The target surface covered by this 65-residue minibinder had two largely nonpolar patches, each built from a helix and neighboring strands or loops, with a polar stretch between them. The target was a type I restriction enzyme R protein N-terminal domain-containing protein from Bacteroidota. All structures and binding outcomes described here were computed, not measured.

Target sequence: MNIQFPKYEPQLKTVDQKPQIRCLVRKKWVAFTKEEWVRQNWLHYLIEVMKYPASLIAVEKEIHLGELKKRVDILVYKNSAPWILIECKEQDIALSVQTIQQILTYQTVLQSGILIVSNGNDTKAFQIIGTQIQQITQLPKY

Starting binder sequence: MSEEDVDLSGFSATQKRLFRTMVEVLEKSPSSGRSSRRKSRFDRMYERALRRALEREDGRRRRRQ

Predicted starting complex, target first:
Amino acid sequence: MNIQFPKYEPQLKTVDQKPQIRCLVRKKWVAFTKEEWVRQNWLHYLIEVMKYPASLIAVEKEIHLGELKKRVDILVYKNSAPWILIECKEQDIALSVQTIQQILTYQTVLQSGILIVSNGNDTKAFQIIGTQIQQITQLPKY
Amino acid sequence: MSEEDVDLSGFSATQKRLFRTMVEVLEKSPSSGRSSRRKSRFDRMYERALRRALEREDGRRRRRQ
């Protein structure tokens, strides 16, 4: 799937020589890193292009895998349930089999019907319907 | 095992099928990282934010002296 993020102007500031970016969903300042930049572009796209309700998007949500705690990059809810799960990598890192293992591990807990892995330049998206899985080329409308 | 040495022991049969299908998609259309030959928009914004902060500190020091 080829997603072109619209150019948006992020809110940036610097504290103690460490640049920070304003998260569009969490409404707080976080470290401005390459991965965070990919994550914020995804959030902007979901909210401004796809018109998904921002209140139904969770960022860095903690989940439990037995005794392990993990943070999921982006989770979109629909009908009071997890719907779309997005795993973000920075643009300099190629998507890998480990990226796929990671998102499927999260899916075991969340049961999201749509899985997306993206580094901002390349995006692979999949839809699960019952026992079938297929690659999708467009995000569904909310 | 080689490039596909990932631990799937905690996955159900269904999840192992999902994994194989997703890996096949990735292998047929390999993802690559972005070249670092040119500064990205991220790099330019990051450097500008640092430069502006340093300029503010330098201006404050001069006015207090």

The binder's first helix lay against target residues I100, L104, F126 and I133. Its central loop ran past the target's Q91, D122 and K124, and its second helix covered the target's P19, F32 and W37. Each variant was made from the best design so far, called the working design. Substitutions always refer to the binder.

The M45R form of the binder was predicted to grip the target more tightly. In the second helix, methionine had packed against the target's P10, L12, F32 and W37. Arginine instead lay along K7 and hydrogen-bonded to the backbone of F5. The binder also shifted, bringing its F42 onto the target's F5 and V38 and its S40 into a hydrogen bond with N121. The gain may have come from this new seating as much as from the arginine's own bond. M45R entered the working design.

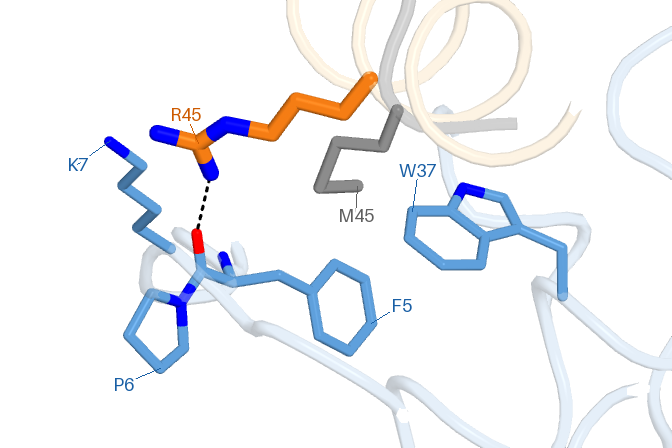
M45R is shown near target F5, P6, K7 and W37, with the old binder laid onto the new pose, the old side chain gray, the new one orange and target residues blue. Each close-up shows one of several predicted models, with close polar atoms joined by dashes; the description keeps to bonds found in a majority of the models.

The binder was next altered by G33A, and its modelled grip stayed about as it was. Neither glycine nor alanine made steady contact from this central loop position, so the added methyl group apparently had little to act on. The substitution was not kept.

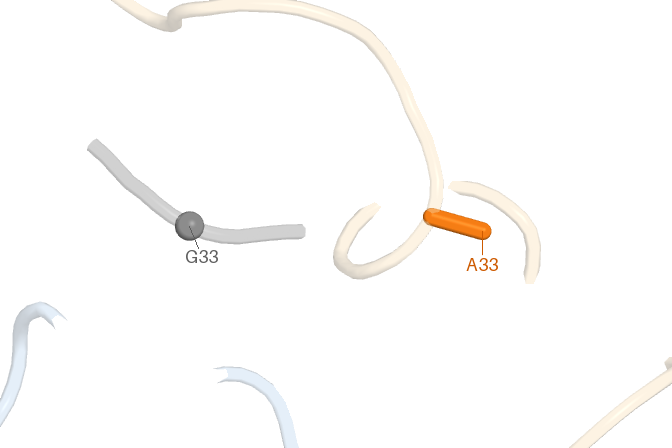
G33A is shown with the old binder laid onto the new pose and no target residue near enough to draw.

After M1Q/S32R/G33A/S36E, the binder was expected to bind more tightly. In the central loop, S32 had made no steady contact, whereas R32 hydrogen-bonded through its backbone to the target's D122. A33 grazed D92 and A94, position 36 remained free, and the N-terminal residue traded packing on Q98 for a faint contact with V97. Hydrogen bonds also appeared from binder S29, R34 and D43 to target K124, D92 and Q91, respectively. A better seated loop was a plausible explanation, although no single substitution could be credited. All four joined the working design.

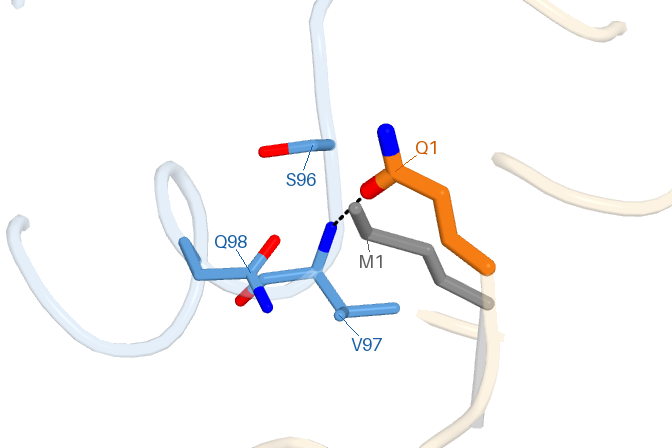
M1Q is shown beside target S96, V97 and Q98.

According to the prediction, the L8A/L26R/R45M/Y46L variant bound far more weakly than the working design. Returning methionine to position 45 removed the bond to the target's F5 backbone, and leucine at 46 kept the tyrosine's contacts with F32, K34 and W37 but not Q91. In the first helix, R26 brought a charge to a nonpolar site and lost the leucine's packing on S96 and I100. L8, in the N-terminal loop, had only brushed Q101. Undoing M45R probably contributed, but the damage could have been shared, and the variant was dropped.

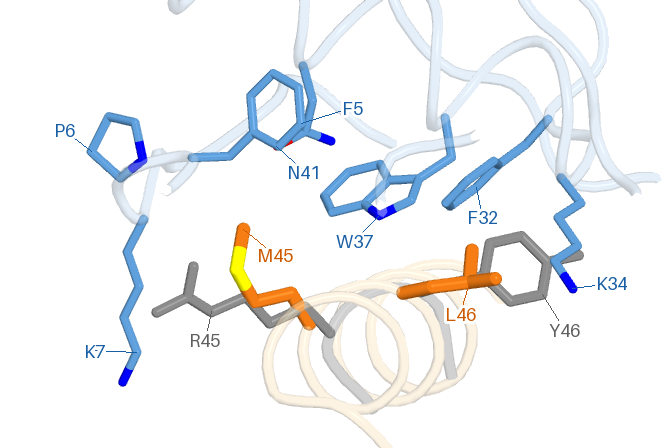
Y46L and R45M are shown with target F5, K7, F32, K34 and W37.

The L18R/F42Y/E47D/R56E form was predicted to hold the target about as tightly as the working design. In the first helix, R18 preserved the leucine's packing on target L104 and I133 and hydrogen-bonded to the G130 backbone, illustrating how arginine's hydrocarbon stem can stand in for a nonpolar side chain. Y42 kept the phenylalanine's contacts, including F5, W37 and V38, and added a hydrogen bond to the V38 backbone. Positions 47 and 56 had little or no contact. The extra bonds brought no evident net gain, and nothing was carried forward.

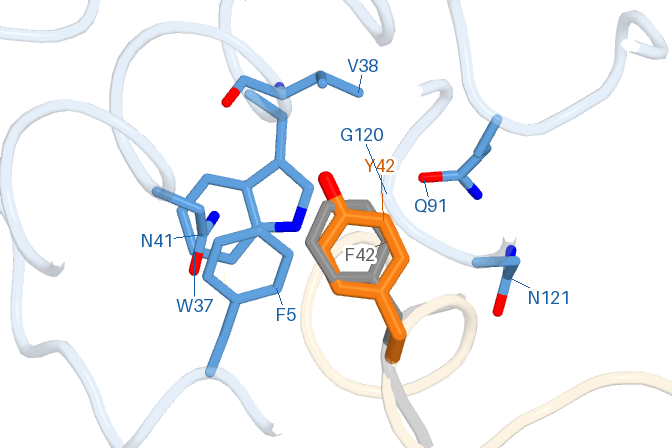
F42Y is shown among target F5, W37, V38, N41, Q91 and N121.

When the binder was altered by Q1I/F19I/R37E/F42M, its computed grip loosened greatly. R37, in the central loop, had hydrogen-bonded to the backbone of target Q91. Glutamate cannot donate such a bond and made no steady contact, and the loop's bonds from S31 to target L95 and from R32 to target D122 also disappeared. I19 lost the phenylalanine's contact with Q101, M42 no longer packed on V38, and I1 lost a marginal contact with V97. Either a disturbed loop or the loss of aromatic rings could have been responsible. The variant was discarded.

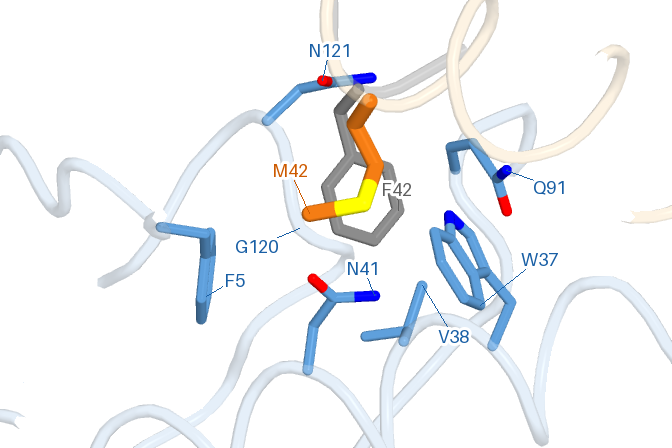
F42M is shown among target F5, W37, V38, N41 and Q91.

After D5E/R17Y/R45Y/R56M, the binder was expected to bind much as before. Tyrosine at 45 replaced the arginine's bond to target F5 with bonds to N41 and the backbone of P6 and Y8, while packing on K7 and W37. This suggested that the position called for a long side chain able to hydrogen-bond to that stretch of backbone, and not necessarily a positive charge. Y17 bonded to Q132 and M56 packed on L12, where arginines had made only glancing contacts, and position 5 still just grazed Q98. The working design was unchanged.

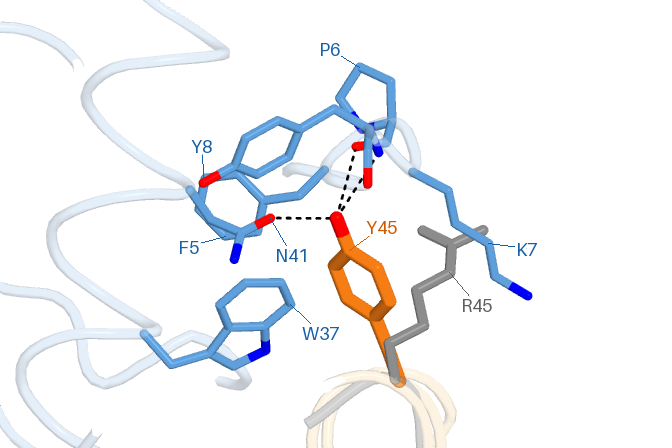
R45Y is shown with target F5, P6, K7, Y8, W37 and N41.

The prediction placed the F19L variant about level with the working design. Leucine packed on the same target residues as phenylalanine, namely I100, Q101 and L104. An aromatic ring therefore seemed dispensable at this first-helix position, although phenylalanine was retained.

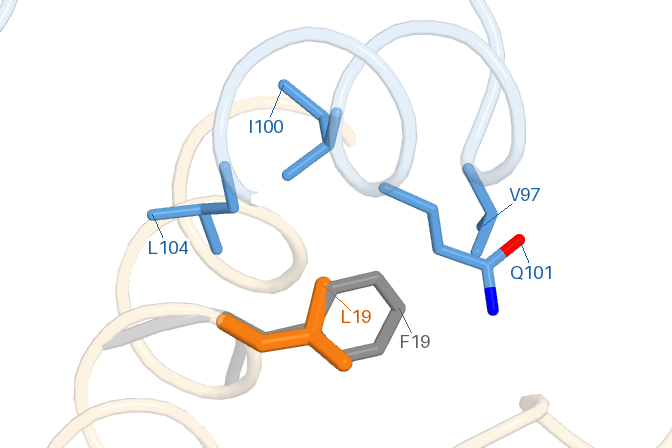
F19L is shown against target V97, I100, Q101 and L104.

The D5G/M22L/Y46E/R61T form was predicted to grip the target less tightly. Binder M22 had reached into a nonpolar cluster of target I100, L104, L115, F126 and I133, and the shorter, branched leucine missed L115 and I133. E46 formed a salt bridge with K34 and still touched F32 and W37, but lacked the tyrosine's ring and its contact with Q91. Positions 5 and 61 had little or no contact to lose. Poorer packing at 22 or 46 may have outweighed the new charge pair, and the variant was set aside.

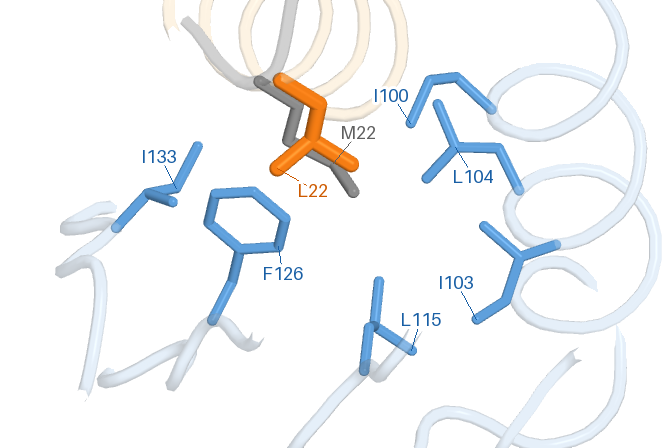
M22L is shown among target I100, L104, L115, F126 and I133.

The binder was then altered by S2P/F11R/S40L/R56I, which greatly loosened its modelled grip. F11, just ahead of the first helix, had covered target Q101, L104 and T105, whereas arginine offered only a hydrogen bond to T105. Leucine at 40 could not make the serine's bond to N121. P2 lost a faint contact with V97, and I56 packed on K13 where arginine had grazed L12. Positions 11 and 40 were the likeliest causes, one giving up nonpolar packing and the other a polar partner. None of these substitutions was kept.

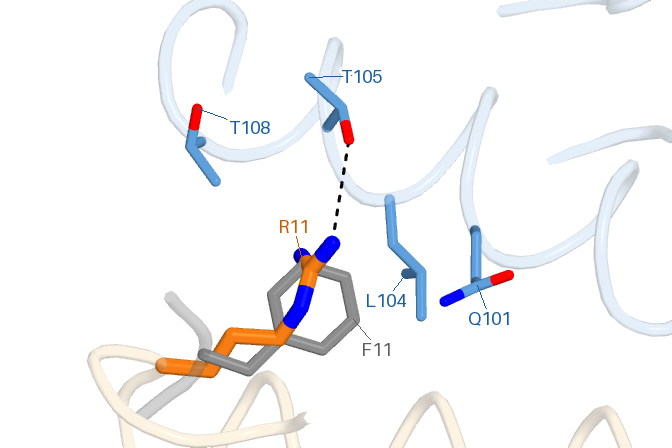
F11R is shown beside target Q101, L104, T105 and T108.

After Q1I/V6T/R17W/M22Y, the binder was expected to bind about as well as before. Y22 gave up the methionine's contacts with target L104, L115 and I133, but stayed on I100 and F126, reached V117 and K124, and hydrogen-bonded to the S96 backbone. W17 packed on I133, perhaps compensating in part. T6 kept only Q101 among the valine's partners, and I1 made no steady contact. Position 22 could apparently accept another large side chain in this combination, but the working design stood.

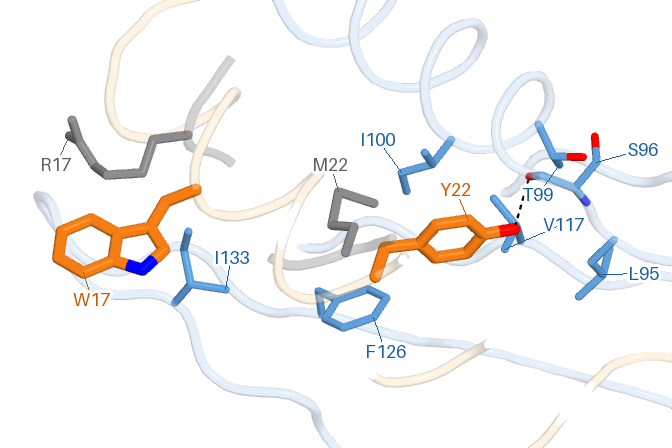
M22Y and R17W are shown with target S96, I100, V117, F126 and I133.

According to the prediction, the S2G variant bound essentially no differently from the working design. Serine had only brushed the target's V97, and glycine made no steady contact. A salt bridge appeared between binder R37 and target D92 without evident benefit, and S2G was not adopted.

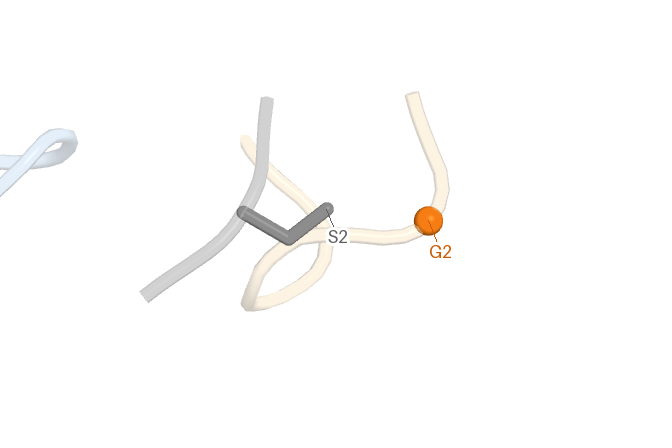
S2G is shown with the old binder laid onto the new pose and no target residue within drawing range.

The R37K form was predicted to grip the target less tightly. Lysine preserved the positive charge but lost the arginine's hydrogen bond to the backbone of target Q91. Binder D43 and Y46 also lost their contacts with Q91, and R34 lost its backbone bond to D92. Because this substitution was made alone, it implied that arginine's longer reach and broad guanidinium group helped organize this part of the interface in a way that charge alone could not. Arginine stayed.

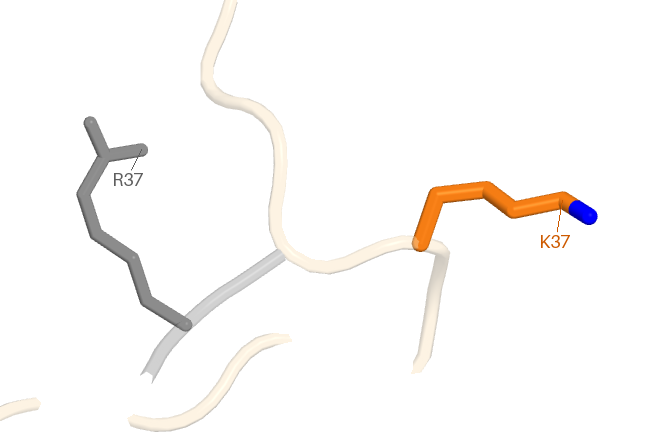
R37K is shown with the old binder laid onto the new pose and no target residue close enough to appear.

With the binder altered by S2G/V6A/R17S/S29A, its computed grip remained about the same. A6 kept target Q101 but lost the valine's packing on V97 and Q98. In the central loop, A29 gave up the serine's side-chain bond to K124 while preserving the backbone bond. Positions 2 and 17 had been marginal contacts. These side chains seemed to contribute little, but trimming them offered no advantage and was not carried forward.

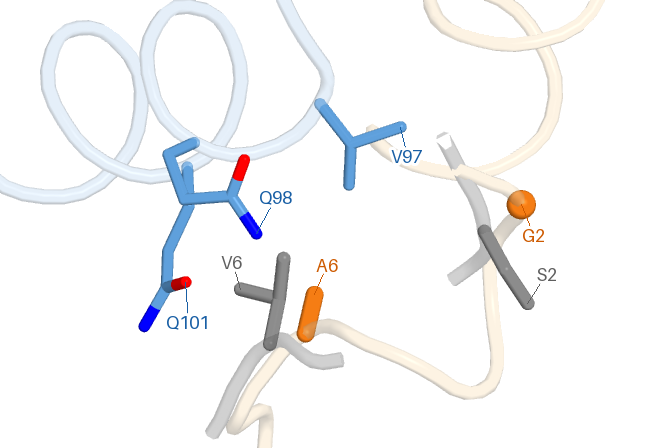
V6A and S2G are shown near target V97, Q98 and Q101.

After F19L/R37P/D43V/R45S, the binder was expected to bind far more loosely. Proline at 37 removed the bond to the target's Q91 backbone. V43, in the second helix, packed on Q91 but could not reproduce the aspartate's hydrogen bonds to Q91 and N121. S45 bonded to W37 and no longer reached F5 or K7, while L19 this time lost Q101. Since F19L alone had been tolerated, the lost polar contacts were the more probable cause. The variant was dropped.

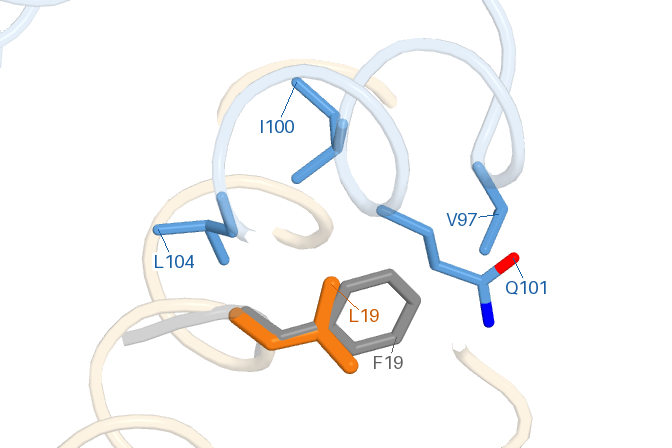
F19L is shown beside target V97, I100, Q101 and L104.

The R34Q/Y46T/R52E/D58Y variant was predicted to bind far more weakly than the working design. T46 hydrogen-bonded to target W37 and Q91 but lost the tyrosine's packing on F32 and K34. Q34 still touched D92 without the arginine's backbone bond. In the second helix, E52 replaced a salt bridge to the target's E9 with a like charge, and position 58 remained out of contact. Removing positive charges near acidic residues and shrinking position 46 could each have hurt, so the blame was unresolved. The variant was discarded.

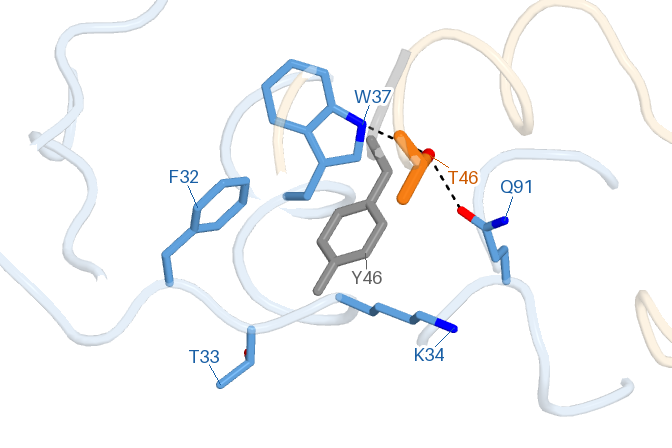
Y46T is shown with target F32, T33, K34, W37 and Q91.

The L18A form was predicted to grip the target about as tightly as the working design. Alanine still touched target L104 and I133 but lost Q132. Binder M22 lost some packing, while F11, Q15 and F19 gained contacts. Together with the earlier arginine, this suggested that position 18 tolerated very different side chains. Leucine was retained.

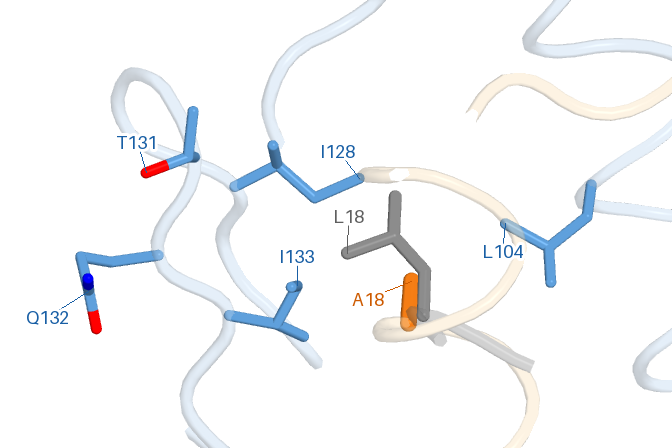
L18A is shown near target L104, I128, T131, Q132 and I133.

The best design overall thus carried M1Q/S32R/G33A/S36E/M45R. It was predicted to bind far better than the starting design, with a confidently modelled interface.

Final binder sequence: QSEEDVDLSGFSATQKRLFRTMVEVLEKSPSRARSERRKSRFDRRYERALRRALEREDGRRRRRQ

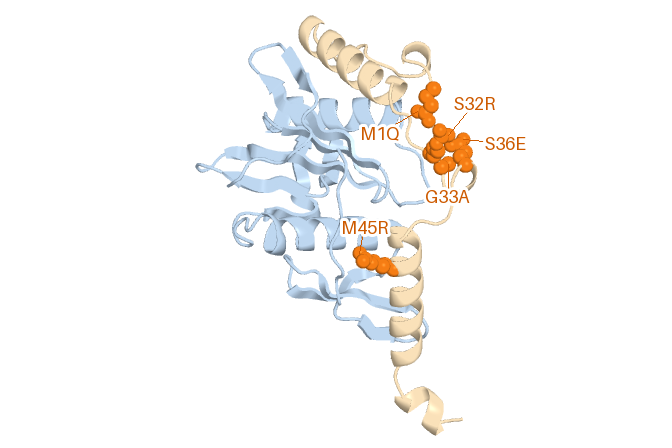
The final complex is shown with the target pale blue, the binder pale orange and the side chains that differ from the start as orange spheres.

On the target patch around I100, L104 and F126, the predictions favored nonpolar packing from binder F11, L26 and a large residue at 22, either methionine or tyrosine. Leucine served at 19, and position 18 was permissive. On the patch around F32 and W37, they favored an aromatic ring at 42, tyrosine at 46, and arginine or tyrosine at 45 to hydrogen-bond to the target backbone from F5 to Y8. Between the patches, they favored backbone bonds from positions 32 and 34 to target D122 and D92, arginine at 37, and the polar S40 and D43 facing target Q91 and N121.

Single substitutions most clearly supported arginine over methionine at 45 and over lysine at 37. The other cautions came from combined substitutions and were less certain. The predictions argued against charged residues at 11 and 26, smaller residues at 46, nonpolar residues at 40 and 43, and an acidic residue at 52 opposite the target's E9.